Scientist: What surface does this antibody Fv cover on region 4 of sigma-70 from Pseudonocardiaceae?

The target sequence is MTTAVRRLNPLTVEAALRGRRAYRDLLAPEAAEVLRILARRGDPLDQVAELLDVDPHKIAGRLTAARPR

The starting design is VH: EVQLLESGGGLVQPGGSLRLSCAASGFTFSLSEMSWVRQAPGKGLEWVSSIIEDSVTIYYADSVKGRFTISRDNSKNTLYLQMNSLRAEDTAVYYCARDREVGDKSDSDDIVWGQGTTVTVSS VL: QAVLTQPASLSASPGASASLTCTLRSGINVGSKAIYWYQQKPGSPPQYLLRYRSDSKKQQGSGVPSRFSGSKDASANAGILLISGLQSEDEADYYCMISDGTSSVFGGGTKLTVL

Co-folded model of the target and the binder:
Amino acid sequence: MTTAVRRLNPLTVEAALRGRRAYRDLLAPEAAEVLRILARRGDPLDQVAELLDVDPHKIAGRLTAARPR
Amino acid sequence: EVQLLESGGGLVQPGGSLRLSCAASGFTFSLSEMSWVRQAPGKGLEWVSSIIEDSVTIYYADSVKGRFTISRDNSKNTLYLQMNSLRAEDTAVYYCARDREVGDKSDSDDIVWGQGTTVTVSS
Amino acid sequence: QAVLTQPASLSASPGASASLTCTLRSGINVGSKAIYWYQQKPGSPPQYLLRYRSDSKKQQGSGVPSRFSGSKDASANAGILLISGLQSEDEADYYCMISDGTSSVFGGGTKLTVL
Repeated sequence: MTTAVRRLNPLTVEAALRGRRAYRDLLAPEAAEVLRILARRGDPLDQVAELLDVDPHKIAGRLTAARPR
Repeated sequence: EVQLLESGGGLVQPGGSLRLSCAASGFTFSLSEMSWVRQAPGKGLEWVSSIIEDSVTIYYADSVKGRFTISRDNSKNTLYLQMNSLRAEDTAVYYCARDREVGDKSDSDDIVWGQGTTVTVSS
Repeated sequence: QAVLTQPASLSASPGASASLTCTLRSGINVGSKAIYWYQQKPGSPPQYLLRYRSDSKKQQGSGVPSRFSGSKDASANAGILLISGLQSEDEADYYCMISDGTSSVFGGGTKLTVL
């Protein structure tokens, strides 16, 4: 039985991108996917932080790491 | 329920080293941001360093960069601060603090502080 | 030049209200920031009170009485901690904090005296 890893829910990712789900309420893989999408859009750090109701320092490094190739 | 207990403080001469520990319980340690905040005697709070849940995204205050190293061991629910090249101005009570970073709704959203451990840097 | 400025002290009577300000320096807009508030009594660690970004994006710490509340004054570029119905146990130091890029920054603290 595999209960240690919780799976990404695409509806939760969509809700977060619309500002309807805070970063702290995302599972880790959902947070990673949301930041990947927002990094590709090029949104400024403070706008991403406001959208996700999260402190900029918690996402600044991850947002940079998730930038497009 | 959430508990943080700092240890490793003590008296040290300038240029010396100390390693602080923060034992954590009552929450999912691996999903939390952990931070060190210090308070010099009679002074305000000063953020020192933070480590994000990925254990590799790390931030330091300019005053400690190059001298202090934050780390965590998720298998032991323990946060560390290695302090090298200590100076008199590093004299403070050092607190660890926890903030839930990502989802597990059973964990509290409260920011929790430990009781602190005292570091004195004096000749 | 300080990122966050708090008055050093404030006095108020029991039963009255105290409004504690946390002013952000020019170049940092309070509107986008979550403002964190902590209470510290002598000899004790700080305790989390609340965070406030907006009325829809806020959180009260567990066990923190509802007479503590957060708000913002956009024209003053400041976060505000309101304490109503002041009690003698509210006498303490109060710190605000924000995240600023890759750093967390505390204000200098306000000593609240309840006379």

Colleague: It covers a highly charged patch of helices and loops, including Tyr23 to Ala28 and Glu50 to Arg62. All structures and binding effects here are computed predictions, not laboratory measurements. Numbering is sequential along each chain, and binder residues carry VH or VL.

Scientist: What does VL S103T do in CDR-L3?

Colleague: It scores about level with the start and is not kept. Serine and threonine both only graze target His57, so the added methyl group probably has little to act on.

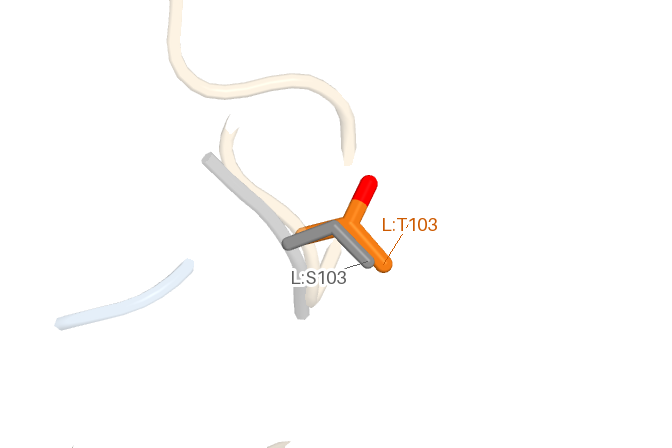
VL S103T is shown with no target residue near enough to draw; close-ups use gray for the old side chain, orange for the new and blue for the target. Only one of the repeated predictions is pictured each time, with dashes for its possible hydrogen bonds; only those that persist from model to model count as bonds in the text.

Scientist: How about VH D104S + VL S99K, in the two CDR3 loops?

Colleague: The modelled interaction gets weaker. VL Lys99 forms a salt bridge with target Asp55 but gives up serine's hydrogen bonds and packing with His57. VH Ser104 loses a marginal contact with target Arg6. Leaving His57 may be the cost, though neither mutation is isolated.

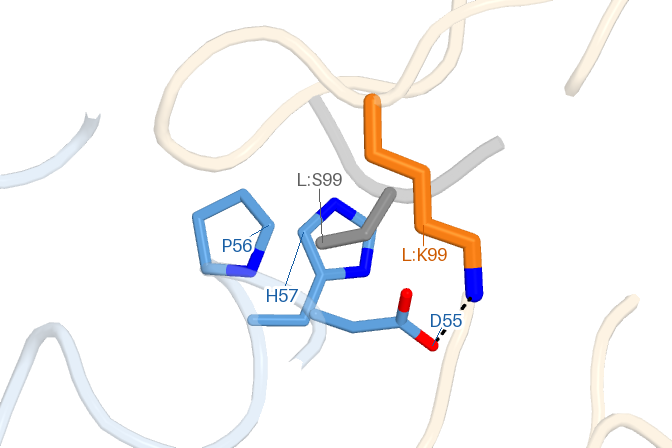
VL S99K is shown with target Asp55, Pro56 and His57.

Scientist: And VL K57N + VL S104Y?

Colleague: That variant scores below the start. In CDR-L2, VL Asn57 trades lysine's hydrogen bond to the target Glu50 backbone for one to Asp53. In CDR-L3, VL Tyr104 packs and hydrogen-bonds with target His57, which serine hardly reaches. Meanwhile, VH Glu33 stops packing against that histidine, so the new contacts may come at the expense of existing ones.

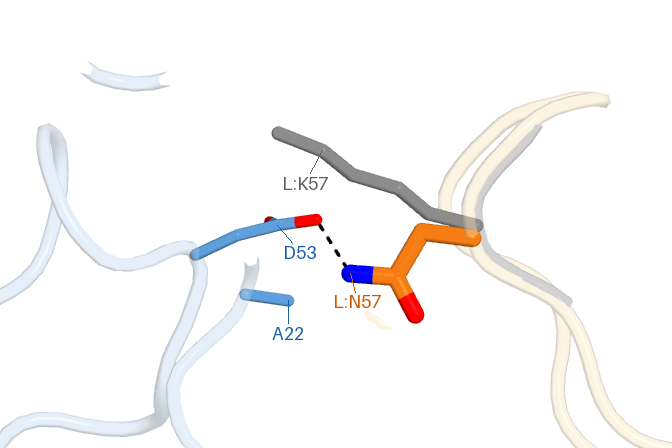
VL K57N is shown with target Ala22 and Asp53, with the old binder overlaid on the new pose.

Scientist: What happens with VL A34I in CDR-L1?

Colleague: The modelled interaction gets stronger, making this the best design so far. Alanine only brushes target Asp55, whereas isoleucine rests against Val54. The larger branched side chain plausibly supplies hydrophobic contact within this acidic loop, outweighing some packing lost elsewhere.

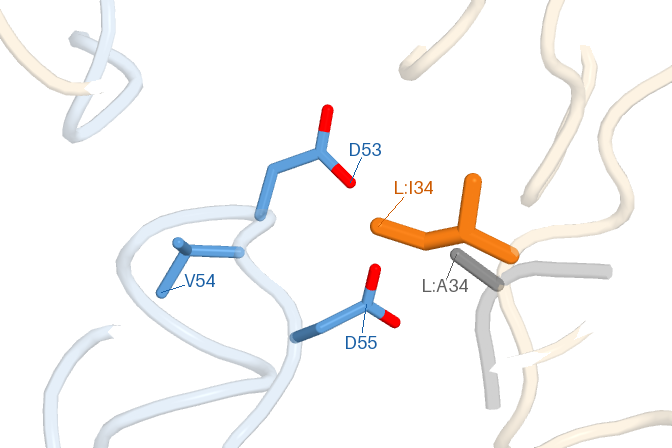
VL A34I is shown with target Asp53, Val54 and Asp55.

Scientist: On that background, what does VL K57N do alone?

Colleague: It scores far below the best design so far. Again the hydrogen bond moves from the target Glu50 backbone to Asp53. VL Ile34 also leaves target Val54, and VH Gly103 loses its backbone bond to target Arg24. Lysine's reach and positive charge may help seat the binder on this acidic stretch.

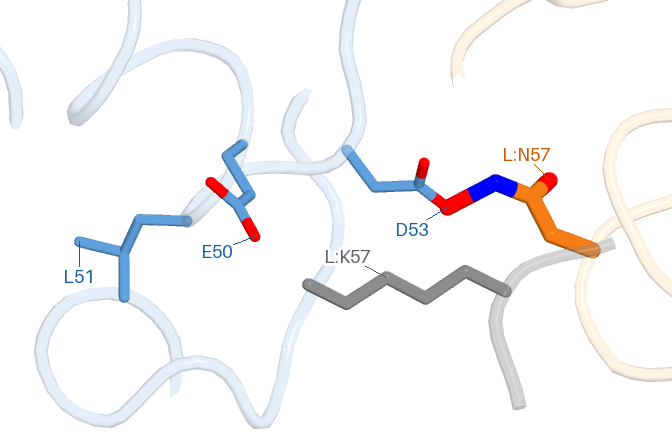
VL K57N is shown with target Glu50, Leu51 and Asp53.

Scientist: What about VH I52L + VH E101S, in CDR-H2 and CDR-H3?

Colleague: This pair scores above the best design so far, and both mutations carry forward. The old residues barely reach target Lys58; now VH Leu52 packs against it and VH Ser101 hydrogen-bonds to it. That chemistry suits lysine's long hydrocarbon stem and polar tip, but the credit cannot be divided between them.

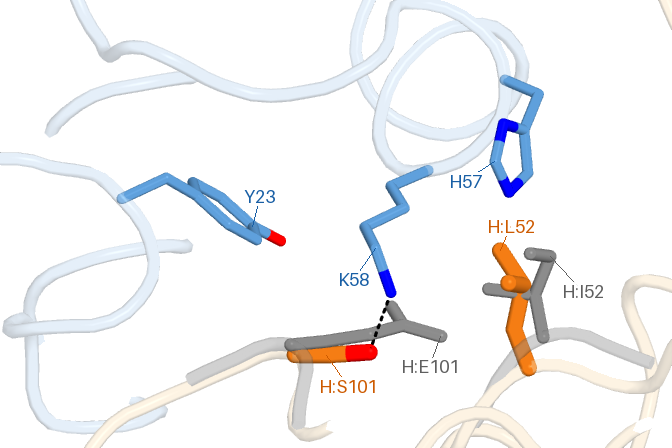
VH I52L and VH E101S are shown with target Tyr23, His57 and Lys58.

Scientist: How does VL S99V fare?

Colleague: It strengthens the modelled interaction and joins the best design so far. Serine's hydrogen bond to target His57 gives way to valine packing against both Asp55 and His57, and VH Arg100 gains a salt bridge to target Asp25. Unlike the earlier lysine, compact valine stays against the histidine, which may be what this position needs.

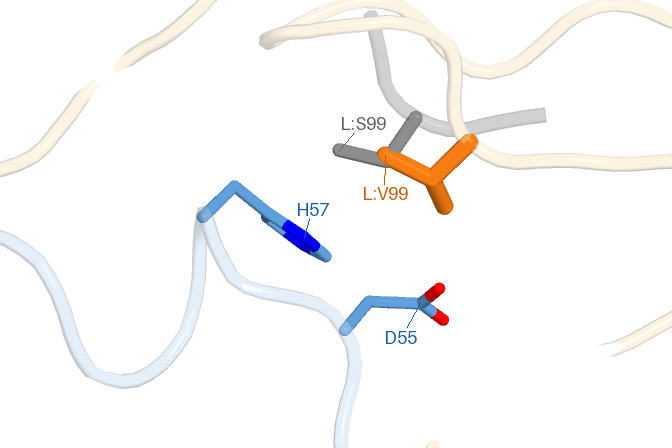
VL S99V is shown with target Asp55 and His57.

Scientist: What comes of VH V102Q + VL R51E?

Colleague: The modelled interaction weakens. In CDR-H3, VH Gln102 adds hydrogen bonds to the target backbone at Tyr23 and Leu26 but drops valine's packing on Ala28. In the framework, VL Glu51 removes a like-charge pairing with target Arg24, yet makes no lasting contact. VH Arg100 also loses its hydrogen bond and salt bridge. Either mutation could be responsible.

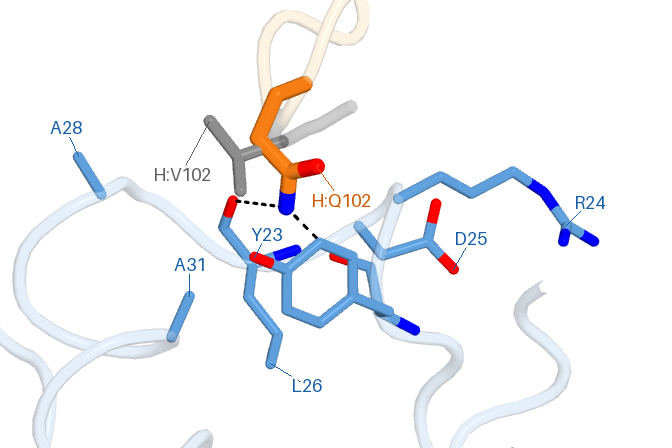
VH V102Q is shown with target residues including Tyr23, Arg24, Leu26 and Ala28.

Scientist: What does VH R100Y do in CDR-H3?

Colleague: It scores below the best design so far. Arginine hydrogen-bonds to the target Arg24 backbone and pairs with Asp25, while tyrosine only packs on Arg24. Nearby VH Asp99 and VH Gly103 lose backbone hydrogen bonds too, suggesting that arginine helps position the loop.

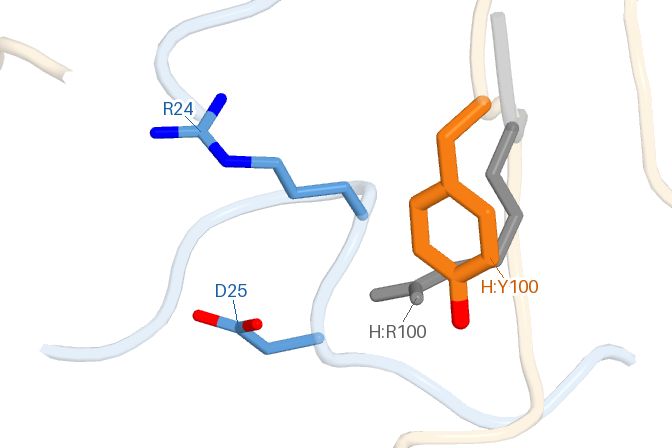
VH R100Y is shown with target Arg24 and Asp25.

Scientist: And tryptophan there, VH R100W?

Colleague: The modelled interaction gets much weaker. Tryptophan spreads across target Tyr23, Arg24, Val54 and Lys58, and its backbone bonds to Lys58. However, arginine's polar contacts disappear, along with the same neighboring backbone bonds. Broad packing apparently cannot replace that network.

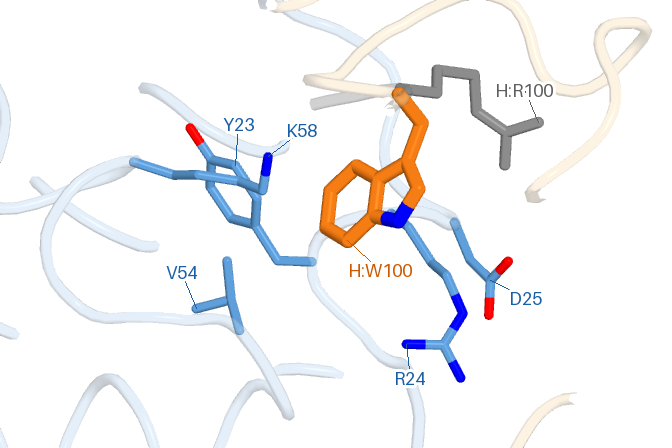
VH R100W is shown with target Tyr23, Arg24, Asp25, Val54 and Lys58.

Scientist: What is the effect of VH L52D?

Colleague: This variant scores below the best design so far. Aspartate forms a salt bridge with target Arg62 but abandons leucine's packing on Lys58, and VH Asp99 loses its backbone bond to that lysine. Another negative charge beside VH Glu53 and VH Asp54 may pull the loop toward a less favorable fit.

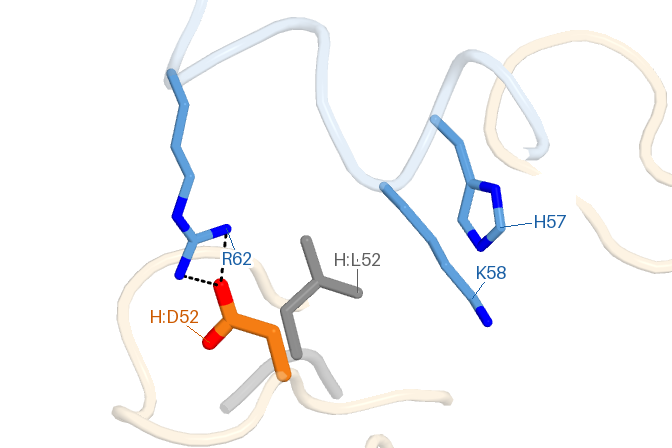
VH L52D is shown with target His57, Lys58 and Arg62.

Scientist: How about VH L52I + VH S101R?

Colleague: The result is a much weaker modelled interaction. The restored VH Ile52 still packs on target Lys58. VH Ser101 makes only glancing contacts in the best design so far; arginine there adds a backbone bond to target Arg24 but presses its positive charge close to Lys58. Repulsion is a plausible cause, though the mutations are not separated.

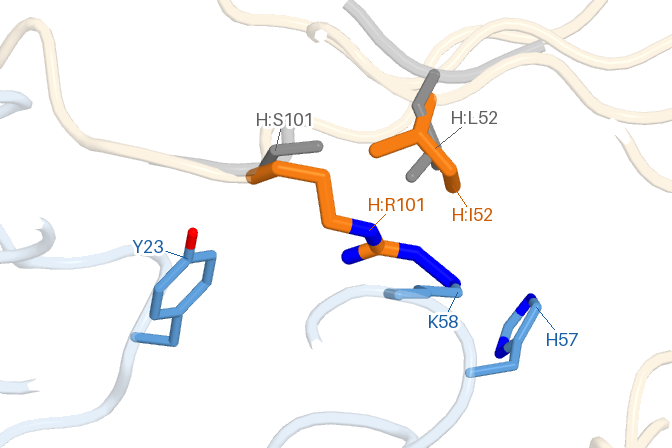
VH L52I and VH S101R are shown with target Tyr23, His57 and Lys58.

Scientist: Where does VH R100L + VL I34P land?

Colleague: It scores below the best design so far. VH Leu100 keeps neither arginine's bond to the target Arg24 backbone nor its salt bridge to Asp25. VL Pro34 loses isoleucine's packing on target Asp53 and Val54. Both losses may contribute.

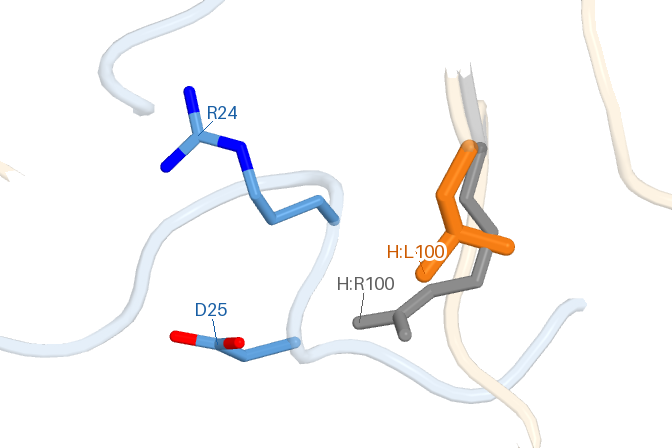
VH R100L is shown with target Arg24 and Asp25.

Scientist: What does VH L52Q change?

Colleague: The modelled interaction is essentially unchanged, so leucine stays. Glutamine swaps packing on target Lys58 for a hydrogen bond to the His57 backbone, while VH Tyr59 loses its own bond to that backbone. The exchanges seem to balance, so this position need not be strictly hydrophobic.

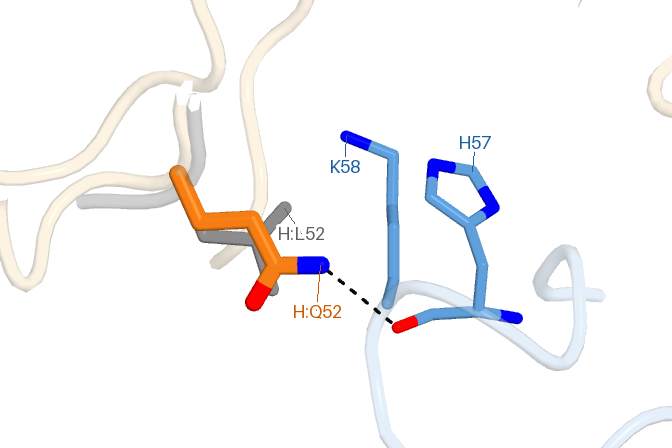
VH L52Q is shown with target His57 and Lys58.

Scientist: And VL R53H in CDR-L2?

Colleague: That weakens the modelled interaction. Arginine makes a salt bridge with target Asp53 and hydrogen-bonds to the backbone at Ala49 and Val54. Histidine bonds to Glu50 and Asp53 instead, but being shorter and mostly neutral, it probably suits this acidic patch less well.

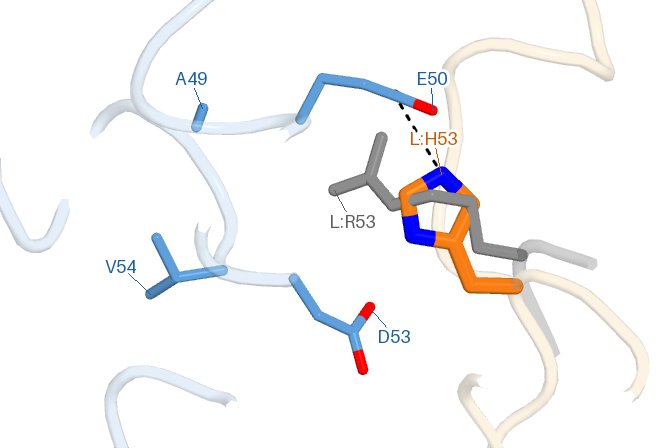
VL R53H is shown with target Ala49, Glu50, Asp53 and Val54.

Scientist: How does VH V102F compare?

Colleague: It scores about level with the best design so far, and valine is retained. Phenylalanine keeps the packing on target Tyr23 and Ala28 and extends to Ala31 and Arg62. The contacts do not explain why this brings no gain.

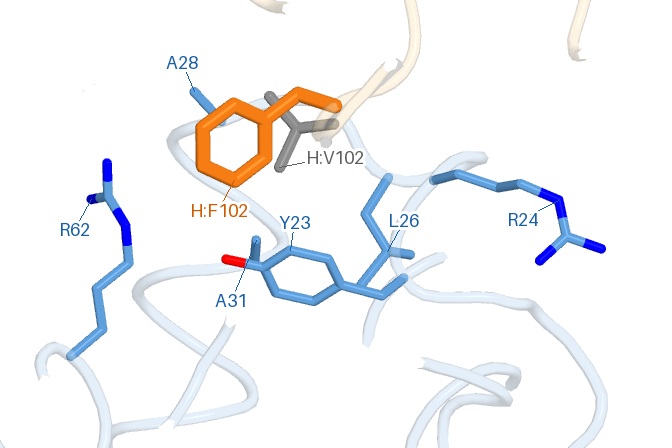
VH V102F is shown with target residues including Tyr23, Ala28, Ala31 and Arg62.

Scientist: What about VH S101L + VL R53Q?

Colleague: The pair scores below the best design so far. VH Leu101 packs on target Lys58, which serine only skims, while VH Asp99 loses its backbone bond there. VL Gln53 hardly reaches target Asp53, forfeiting arginine's salt bridge and backbone contacts. That echoes the histidine variant, but either mutation may matter.

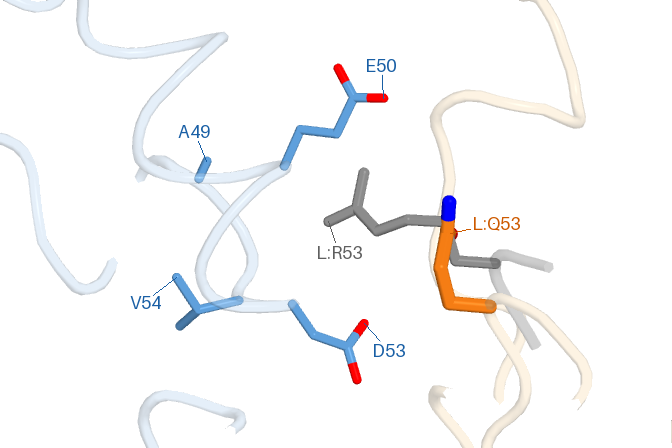
VL R53Q is shown with target Ala49, Glu50, Asp53 and Val54.

Scientist: Which design is best overall?

Colleague: The one carrying VH I52L + VH E101S + VL A34I + VL S99V. It scores far above the start, and its interface is predicted with confidence.

Its sequence is VH: EVQLLESGGGLVQPGGSLRLSCAASGFTFSLSEMSWVRQAPGKGLEWVSSILEDSVTIYYADSVKGRFTISRDNSKNTLYLQMNSLRAEDTAVYYCARDRSVGDKSDSDDIVWGQGTTVTVSS VL: QAVLTQPASLSASPGASASLTCTLRSGINVGSKIIYWYQQKPGSPPQYLLRYRSDSKKQQGSGVPSRFSGSKDASANAGILLISGLQSEDEADYYCMIVDGTSSVFGGGTKLTVL

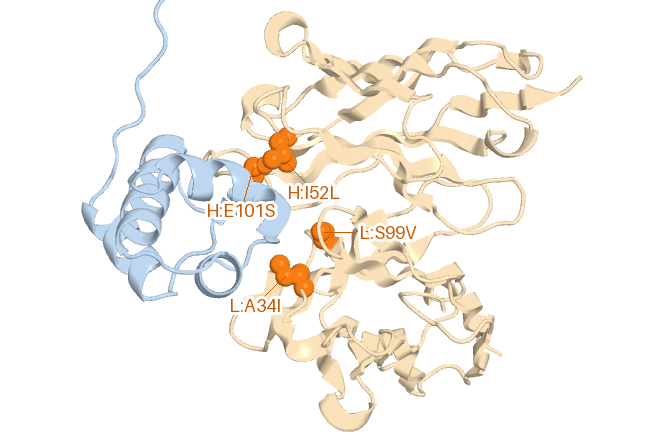
The whole final complex is shown with the target pale blue, the binder pale orange and the side chains that differ from the start as orange spheres.

Scientist: So what does this target want from a binder?

Colleague: The predictions favor long, positive side chains that reach both its acidic patches and its backbone: VH Arg100 at target Arg24 and Asp25, and VL Arg53 and VL Lys57 around target Glu50 and Asp53. Acidic residues meet the basic patches, with VH Glu33 and VH Asp99 at target Lys58, VH Glu53 at Arg62 and VH Asp109 at Arg24, although no variant replaces them.

Among those charges, the predictions favor branched nonpolar packing, with VL Ile34 on target Val54 and VL Val99 on target Asp55 and His57. Near target Lys58, they favor uncharged leucine or glutamine at VH 52, together with small VH Ser101. VH 102 accepts valine or phenylalanine against target Tyr23 and Ala28.

They argue against shortening the basic CDR-L2 residues, trading VH Arg100 for hydrophobic bulk, placing aspartate at VH 52 and, less certainly, putting a positive charge at VH 101 or VL 99.